The target is a NUDIX domain-containing protein from Micrococcaceae, a member of a family known for hydrolysing nucleoside diphosphate derivatives. The site is a stretch of beta sheet with an exposed edge strand, together with nearby helices and the target's C-terminal tail.

Target sequence: MSNTVTISGDATAIPHSRTVIAVVVEWRGKLALFKRSQRLDHDQGLWHCITGFMEEGASPNQQAAQELQEETGLRTEDLLGFRQGQNVVVIDSQQLPWMIHTFVAISSTRRMTIDWEHDAYRWTSVGRIKRFANRVSWLDSVLSATGYVSDNASPPQLR

The starting design is a 63-residue minibinder: QIVMTVDQVLEQLVPVYEKQVKKGNSKIAEKIIDVRNKYSNTTDDKERDYYMMEIVELILKHQ

Predicted complex (target, then binder):
Amino acid sequence: MSNTVTISGDATAIPHSRTVIAVVVEWRGKLALFKRSQRLDHDQGLWHCITGFMEEGASPNQQAAQELQEETGLRTEDLLGFRQGQNVVVIDSQQLPWMIHTFVAISSTRRMTIDWEHDAYRWTSVGRIKRFANRVSWLDSVLSATGYVSDNASPPQLR
Amino acid sequence: QIVMTVDQVLEQLVPVYEKQVKKGNSKIAEKIIDVRNKYSNTTDDKERDYYMMEIVELILKHQ
């Protein structure tokens, strides 16, 4: 069973390490956003990319491909490309670091079969991402790490 | 919440290290170098992630 990832400072113990994968799905220059299910405990109803916790025995690449297939139905043969982006560190409200392995999946098809963890998906241009105000707080960083968004602001500082 | 690429974390580690050297905190400076080298030298993804997280913690503690 895959679980989409929420990064929060909740005192609840995380069942896996704080190492996760994030997959941006592209089709013909548009990006898919996935609406997190209302049945989830956190970030319900917020738009995000595909995510999952790293499991024992899998490489980040293997985990990302597995989560992609489970959550969208996209198999390796449905992809024109699958590449790794930059890794990202997120510091949660409890000052704990999370490692995010980022990926891009270039789909040959527009149609996906989302699982129970998402209520909907939308294809959108990169320039329209900011119109999804109800999106997960670290989504934009994943988009930057995979090369879809440039940030002209000074780099964030740990303080 | 704060978000950084791995490269940005490594860039921030440099001035933290230099500060400890300048202040004469040799044990902390040596720890920074040790973890940084372990991060660079490991071939295991899980170990590399662990060392990156340890680098972030060193930055937070000693910046």
């Amino acid at each position: 069973m895959s679980n989409t990832v929420t990064i929060s400072g909740d005192a609840t113990a995380i069942p896996h390490s704080r190492t996760v994968i994030a997959v941006v799905v592209e089709w013909r220059g548009k990006l898919a956003l996935f609406k997190r299910s209302q049945r989830l405990d956190h970030d319900q109803g917020l738009w995000h990319c595909i995510t999952g916790f790293m499991e024992e025995g899998a490489s980040p690449n293997q985990q990302a491909a597995q989560e992609l297939q489970e959550e969208t139905g996209l198999r390796t043969e449905d992809l024109l490309g699958f590449r790794q982006g930059q890794n990202v560190v997120v510091i949660d409200s409890q000052q704990l670091p999370w490692m995010i392995h980022t990926f891009v999946a270039i789909s040959s098809t527009r149609r996906m079969t989302i699982d129970w963890e998402h209520d909907a998906y939308r294809w959108t241009s990169v320039g329209r991402i900011k119109r999804f105000a109800n999106r997960v707080s670290w989504l934009d960083s994943v988009l930057s790490a995979t090369g879809y968004v440039s940030d002209n602001a000074s780099p964030p500082q740990l303080r | 919440q704060i978000v950084m690429t791995v490269d940005q974390v490594l860039e921030q580690l440099v001035p933290v290290y230099e500060k400890q050297v300048k202040k004469g905190n040799s044990k902390i400076a040596e720890k920074i170098i040790d973890v940084r080298n372990k991060y660079s030298n490991t071939t295991d993804d899980k170990e590399r992630d662990y060392y990156m997280m340890e680098i972030v913690e060193l930055i937070l503690k000693h910046q």

The binder's short N-terminal strand pairs with the target's backbone from Asn87 to Ile91. Its third helix lies across target Val89, Pro97 and Met99 and ends beside Leu158 in the target's tail. Each variant is made from the current lead, initially the starting design, and compared with it. All structures and outcomes here are computed predictions, and none has been tested by experiment.

The first variant, Q63M, changes the binder's last residue, a glutamine that touches target Leu158 and Arg159 and hydrogen-bonds to the Leu158 backbone. Predicted binding is about the same, and the substitution is not kept. Methionine finds no stable partner, while binder Leu60 moves from target Leu158 to Ile91. The original contacts at this loose end may be worth little.

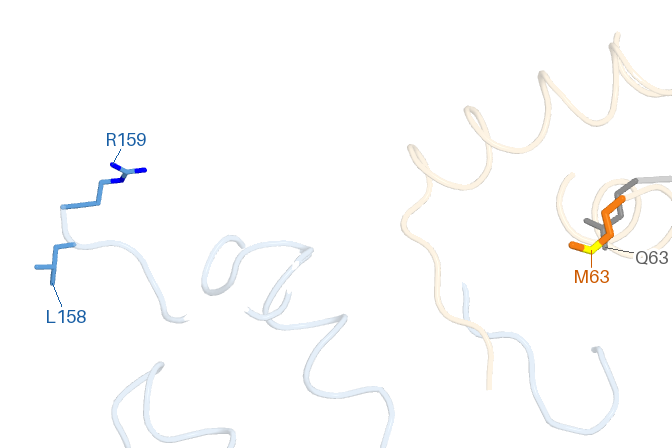
Q63M beside target Leu158 and Arg159, with the old side chain in gray, the new one in orange and target residues in blue. Throughout, dashed lines are the polar contacts of just the one model drawn; only those that persist from model to model count as bonds in the text.

M53I replaces a third-helix methionine that rests against target Arg18 and Pro97. This leaves predicted binding essentially unchanged, so methionine stays. The shorter, branched isoleucine still meets Pro97 but no longer reaches Arg18, which suggests that the arginine contact is dispensable.

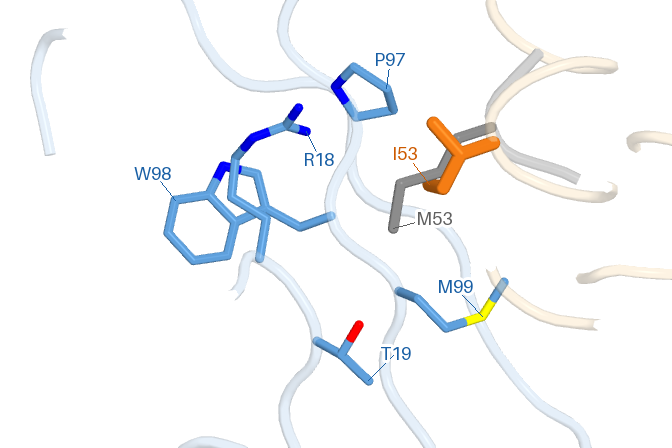
M53I with target Arg18, Thr19, Pro97, Trp98 and Met99.

Further along that helix, L60V shortens a leucine that lies against target Leu158. The variant is predicted to bind about as well as the current lead, which stands. Valine touches target Gln95 instead, perhaps trading one peripheral contact for another of similar value.

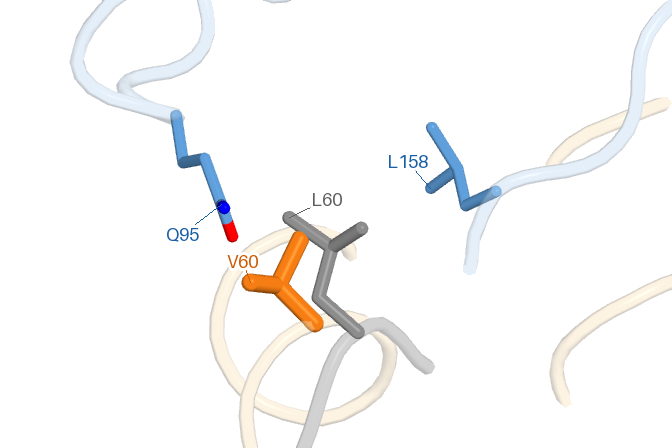
L60V with target Gln95 and Leu158.

V3K puts a lysine in the binder's strand, where valine contacts target Val90 and Ser141. The substitution is predicted to impair binding and is dropped. Lysine keeps both contacts, reaches target Trp138 and hydrogen-bonds to the backbone of target Ser137, so lost contacts do not explain the result. Possible costs are partly burying a charge and giving up valine's preference for a strand.

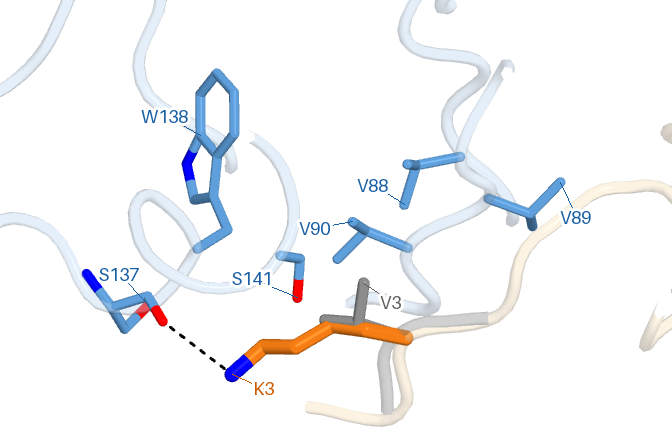
V3K among target Val90, Ser137, Trp138 and Ser141.

L60M exchanges the binder leucine next to target Leu158 for a more flexible side chain. The prediction shows no real change in binding, and leucine remains. Methionine holds the same contact, although binder Asp49 stops packing against target His101, and binder Val56 and Glu57 leave target Pro97. Position 60 seems to accept several hydrophobic shapes.

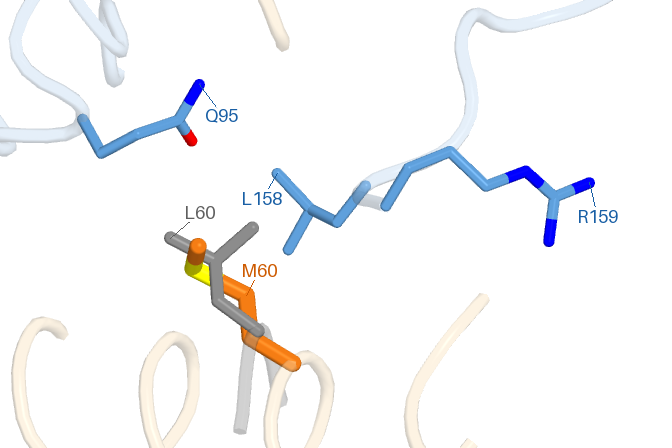
L60M near target Gln95, Leu158 and Arg159.

T5L alters the end of the binder's strand, where threonine only grazes target Gln86, Asn87 and Val88. It is predicted to impair binding severely and is discarded. No reliable bound arrangement emerges, so the new contacts cannot be read. Threonine suits strands and often caps the start of a helix, so it may shape the junction between binder residues 4 and 6, both of which hydrogen-bond to the target's backbone.

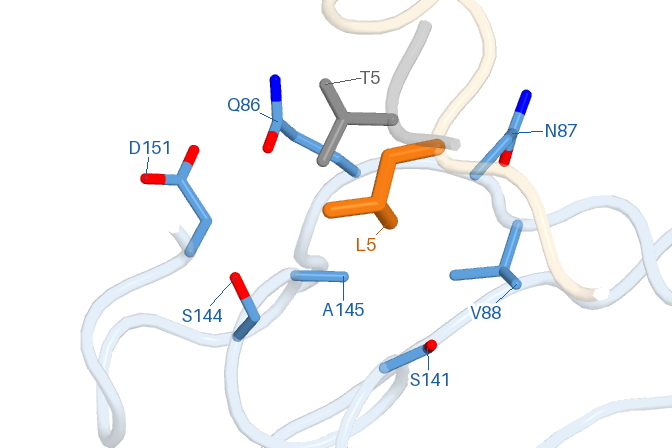
T5L with target residues including Gln86, Asn87, Val88 and Ser141.

M4L/M52I replaces two binder methionines. Met4 pairs with the backbone of target Val89 and touches Pro156 and Leu158, while Met52 sits against target Val89 and Met99. Together the substitutions are predicted to improve binding, and this variant becomes the current lead. Leu4 preserves its predecessor's contacts, and Ile52 keeps only Met99. Less flexible side chains may cost less to hold in place, but neither substitution can be credited separately.

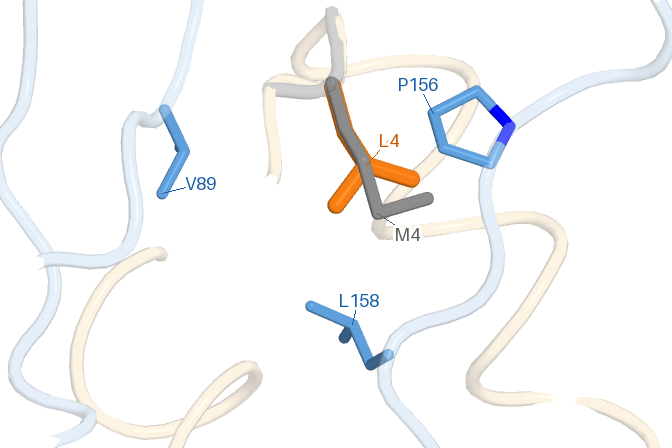
M4L against target Val89, Pro156 and Leu158.

In the first helix, Q8I replaces a glutamine that brushes target Pro155 and Pro156. Binding is predicted to be impaired, so glutamine stays. Isoleucine engages the prolines no more closely, and binder Asp45 loses contact with target Pro60. A side chain that branches near the backbone is a poorer fit for a helix, and here it apparently gains nothing in return.

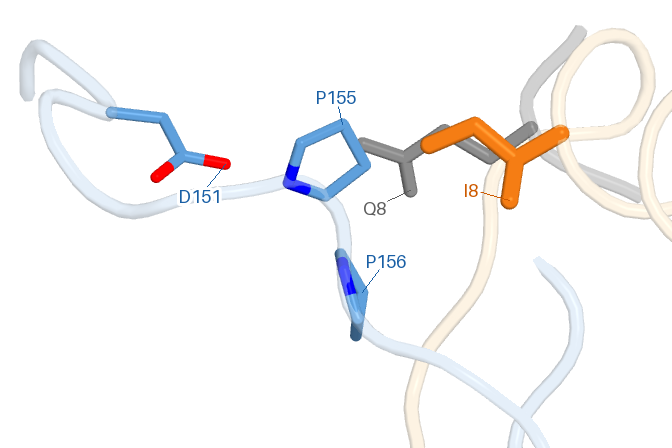
Q8I near target Asp151, Pro155 and Pro156.

L4I/T5L changes neighbours in the binder's strand: Leu4, which pairs with target Val89 and contacts Pro156 and Leu158, and Thr5, which skims target Gln86 to Val88. The pair is predicted to impair binding greatly and is not kept. The binder again has no dependable placement. T5L did this alone earlier, making it the likelier cause.

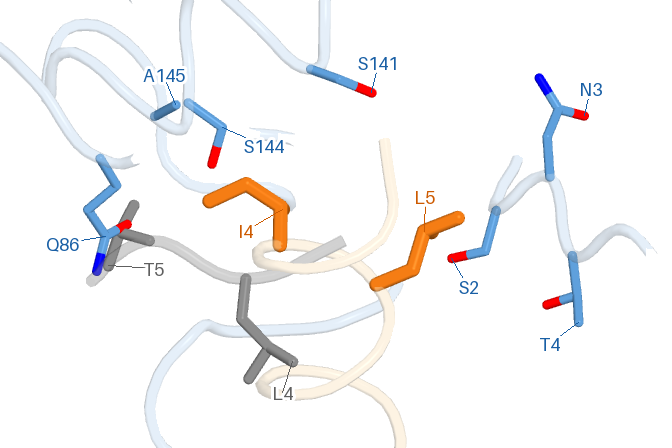
L4I/T5L with target residues including Ser2, Asn3, Thr4, Gln86 and Ser141.

I59K introduces a charge near the end of the third helix, where isoleucine meets target Leu158. This is predicted to impair binding, and the current lead stands. Lysine makes no lasting contact with the target, and a new contact between binder Val56 and target Val89 does not compensate. The tail's leucine probably needs a nonpolar partner here.

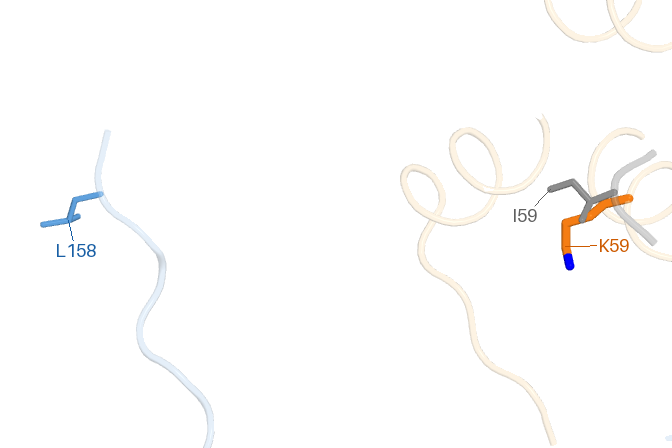
I59K beside target Leu158.

Q63N shortens the binder's terminal glutamine, which in the current lead touches target Arg159 and hydrogen-bonds to its backbone. The substitution is predicted to improve binding and joins M4L/M52I in the current lead. Asn63 bonds to the backbone of target Leu158 instead. The shorter amide may suit the tail's geometry, though the contacts alone do not account for the gain.

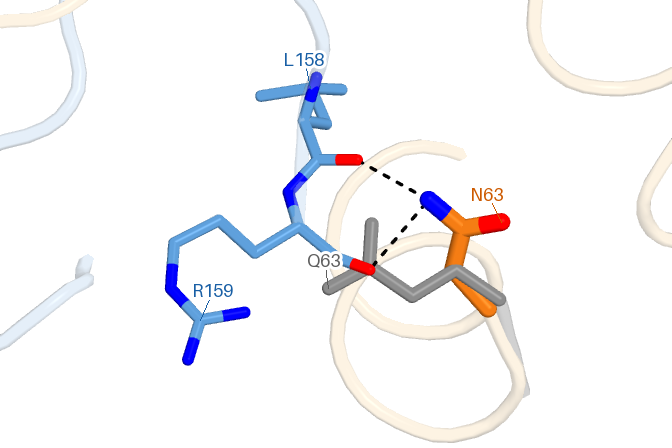
Q63N with target Leu158 and Arg159.

K19E reverses the charge of a first-helix residue that has no regular contact with the target. Predicted binding hardly moves, and lysine is retained. Glutamate also stays clear of the target, as would suit a position outside the interface, although binder Val56 picks up a contact with target Leu158.

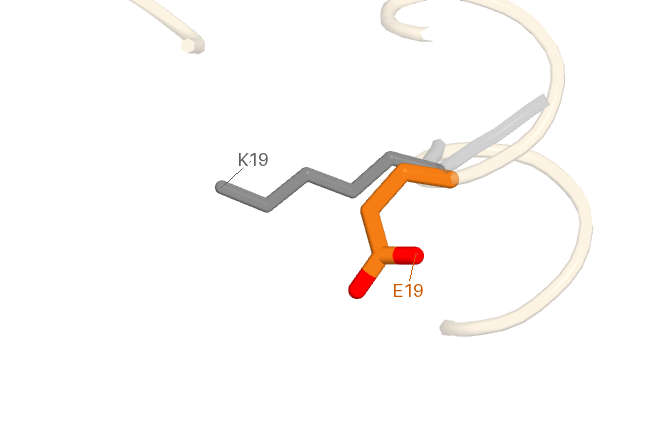
K19E, with no target residue near enough to be drawn.

D45K/K46Q changes the start of the third helix, where binder Asp45 rests on target Pro60 and binder Lys46 lightly touches the target loop from Glu55 to Ala58. A large impairment of binding is predicted, and both substitutions are dropped. Lys45 has no stable target contact, and Gln46 grazes only Ala58. The pair may disturb the helix start, which generally favors acidic residues, or lose an attraction to the loop's glutamates. This variant cannot separate those effects.

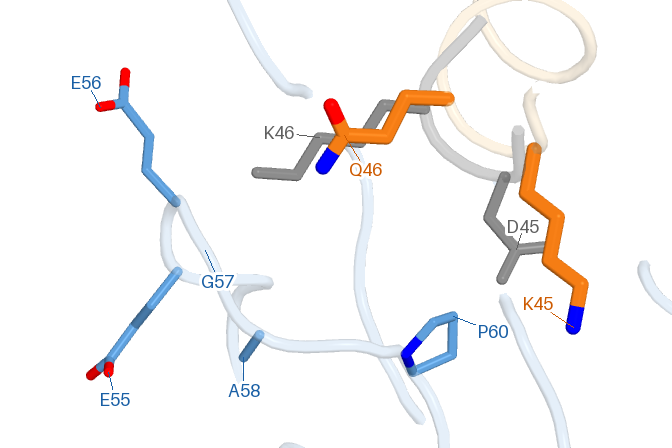
D45K/K46Q beside target Glu55, Glu56, Gly57, Ala58 and Pro60.

Next comes Q1V/L4I. Binder Gln1 contacts target Val90 and hydrogen-bonds to Ser137, while binder Leu4 links target Val89 with Pro156 and Leu158. The variant is predicted to impair binding and is set aside. Val1 loses the hydrogen bond and scarcely reaches the target. Ile4 keeps its backbone pairing but leans on Val89 in place of Pro156, and binder Val9 loses its Val89 contact. Either substitution could be responsible.

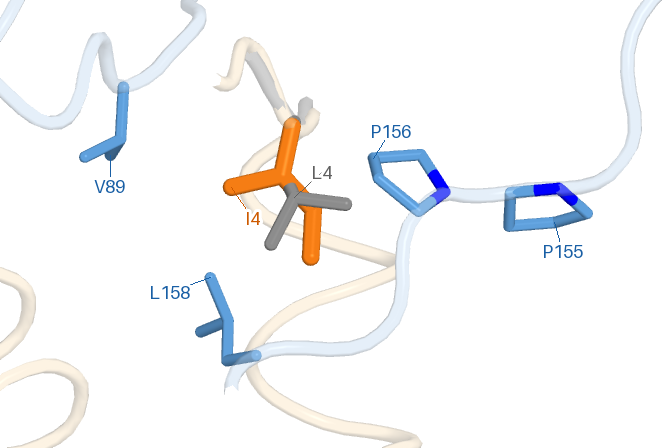
L4I with target Val89, Pro155, Pro156 and Leu158.

I52D places an aspartate in the third helix, where isoleucine covers target Met99. It is predicted to impair binding sharply, so isoleucine stays. No trustworthy complex is obtained. The likely problem is that a carboxylate would have to shed water against a nonpolar patch with nothing to balance its charge.

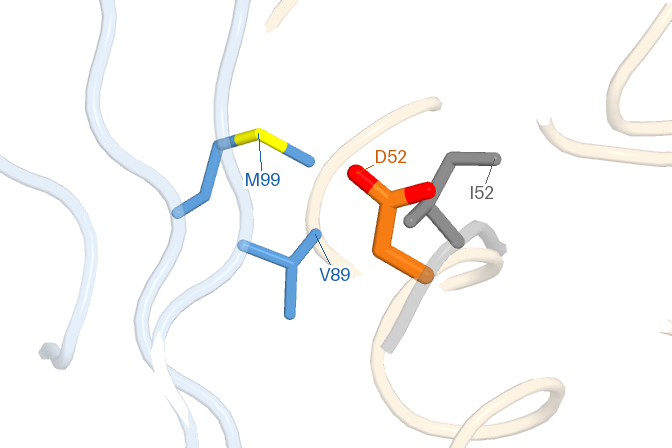
I52D laid onto the current lead's pose, beside target Val89 and Met99.

T5N/N63G changes binder Thr5, loosely adjacent to target Gln86 to Val88, and binder Asn63, which bonds to the backbone of target Leu158. Predicted binding is impaired, and neither substitution is carried forward. Asn5 touches as lightly as threonine did, while Gly63 loses the hydrogen bond and only brushes target Arg159. Binder Val6 and Met53 also leave target Met99, and binder Asp45 leaves target Pro60, suggesting a general loosening that could stem from either change.

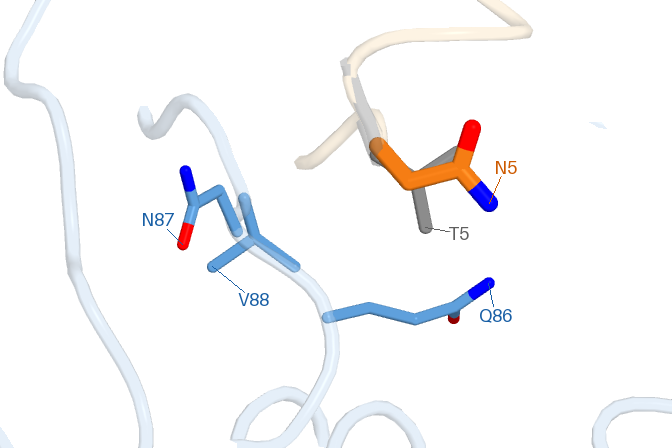
T5N next to target Gln86, Asn87 and Val88.

T5I/Q8Y replaces that same threonine along with binder Gln8, which now lies against target Pro155. The combination is predicted to impair binding strongly and is rejected. Ile5 contacts target Gln86, but Tyr8 finds no steady partner and the binder shifts. Binder Ile2 and Gln12 lose their links to target Pro156, and binder Val9 leaves target Val89. This fits a structural role for the junction of strand and helix, without isolating either substitution.

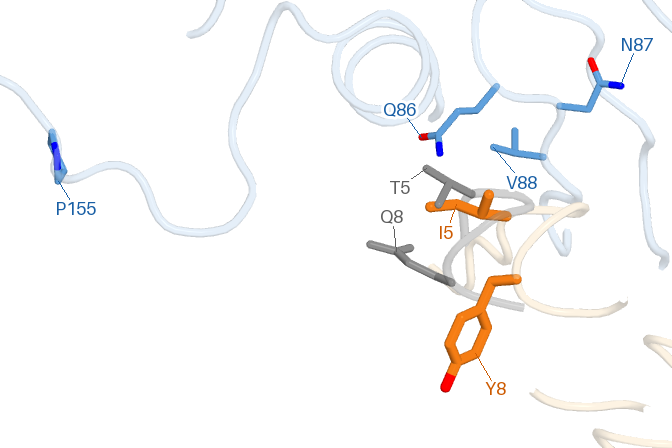
T5I/Q8Y with target Gln86, Asn87, Val88 and Pro155.

M53F puts an aromatic ring in the third helix, where methionine now touches target Arg18, Pro97, Trp98 and Met99. Binding is predicted to improve, making this the current lead. Phe53 keeps all of those partners except Arg18. Elsewhere, binder Val56 gains target Leu158 and binder Val3 loses target Val88. Since isoleucine made no difference in the starting design, the benefit may come from the ring's broad, rigid face more than from hydrophobicity alone.

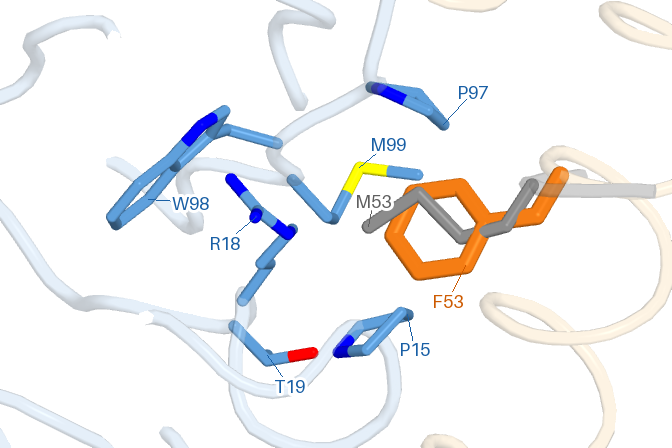
M53F among target residues including Arg18, Pro97, Trp98 and Met99.

V3I/Q12E enlarges binder Val3, which contacts target Val90 and Ser141, and puts a charge at binder Gln12, which touches target Gln157 and bonds to the backbones of Pro156 and Leu158. Predicted binding is much the same, so the current lead is kept. Ile3 adds target Trp138, and Glu12 forms a salt bridge with target Arg159 but loses the Pro156 bond. Binder Gln8 also leaves target Pro155, among other rearrangements along the tail. The gains and losses plausibly cancel.

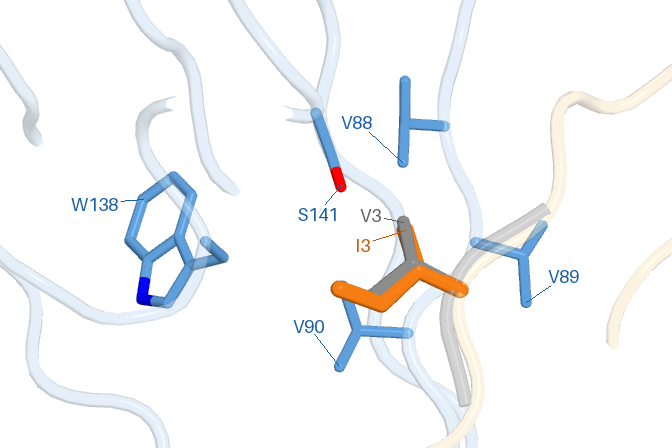
V3I with target Val88, Val89, Val90, Trp138 and Ser141.

The best design overall carries M4L/M52I/M53F/Q63N. It is predicted to bind far better than the starting design, and its interface is modelled with confidence.

Final sequence: QIVLTVDQVLEQLVPVYEKQVKKGNSKIAEKIIDVRNKYSNTTDDKERDYYIFEIVELILKHN

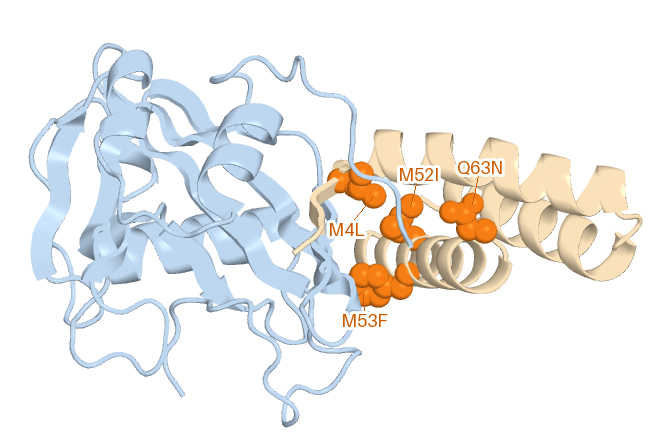
The final complex, with the target in pale blue, the binder in pale orange and side chains that differ from the start as orange spheres.

The predictions favor a binder that extends the target's sheet, with backbone hydrogen bonds from binder Ile2, Leu4 and Val6 to target Ile91, Val89 and Asn87. Beside that strand they favor a nonpolar helix face: isoleucine at 52 over target Met99 (adopted together with leucine at 4), an aromatic ring at 53 over target Pro97 to Met99, and hydrophobic residues at 56, 59 and 60 around target Leu158, with some freedom of shape at 60. Polar binder residues line the rim, where Gln1 bonds to target Ser137, Asp49 to target His101, and Gln12 and a short amide at 63 to the tail's backbone.

The same predictions argue against lysine at binder positions 3 and 59, aspartate at 52, and replacing Asp45 and Lys46 together. They also favor keeping binder Thr5 and Gln8 and avoiding bulky hydrophobic residues there. Although these two touch the target only modestly, every variant that changes either is predicted to impair binding.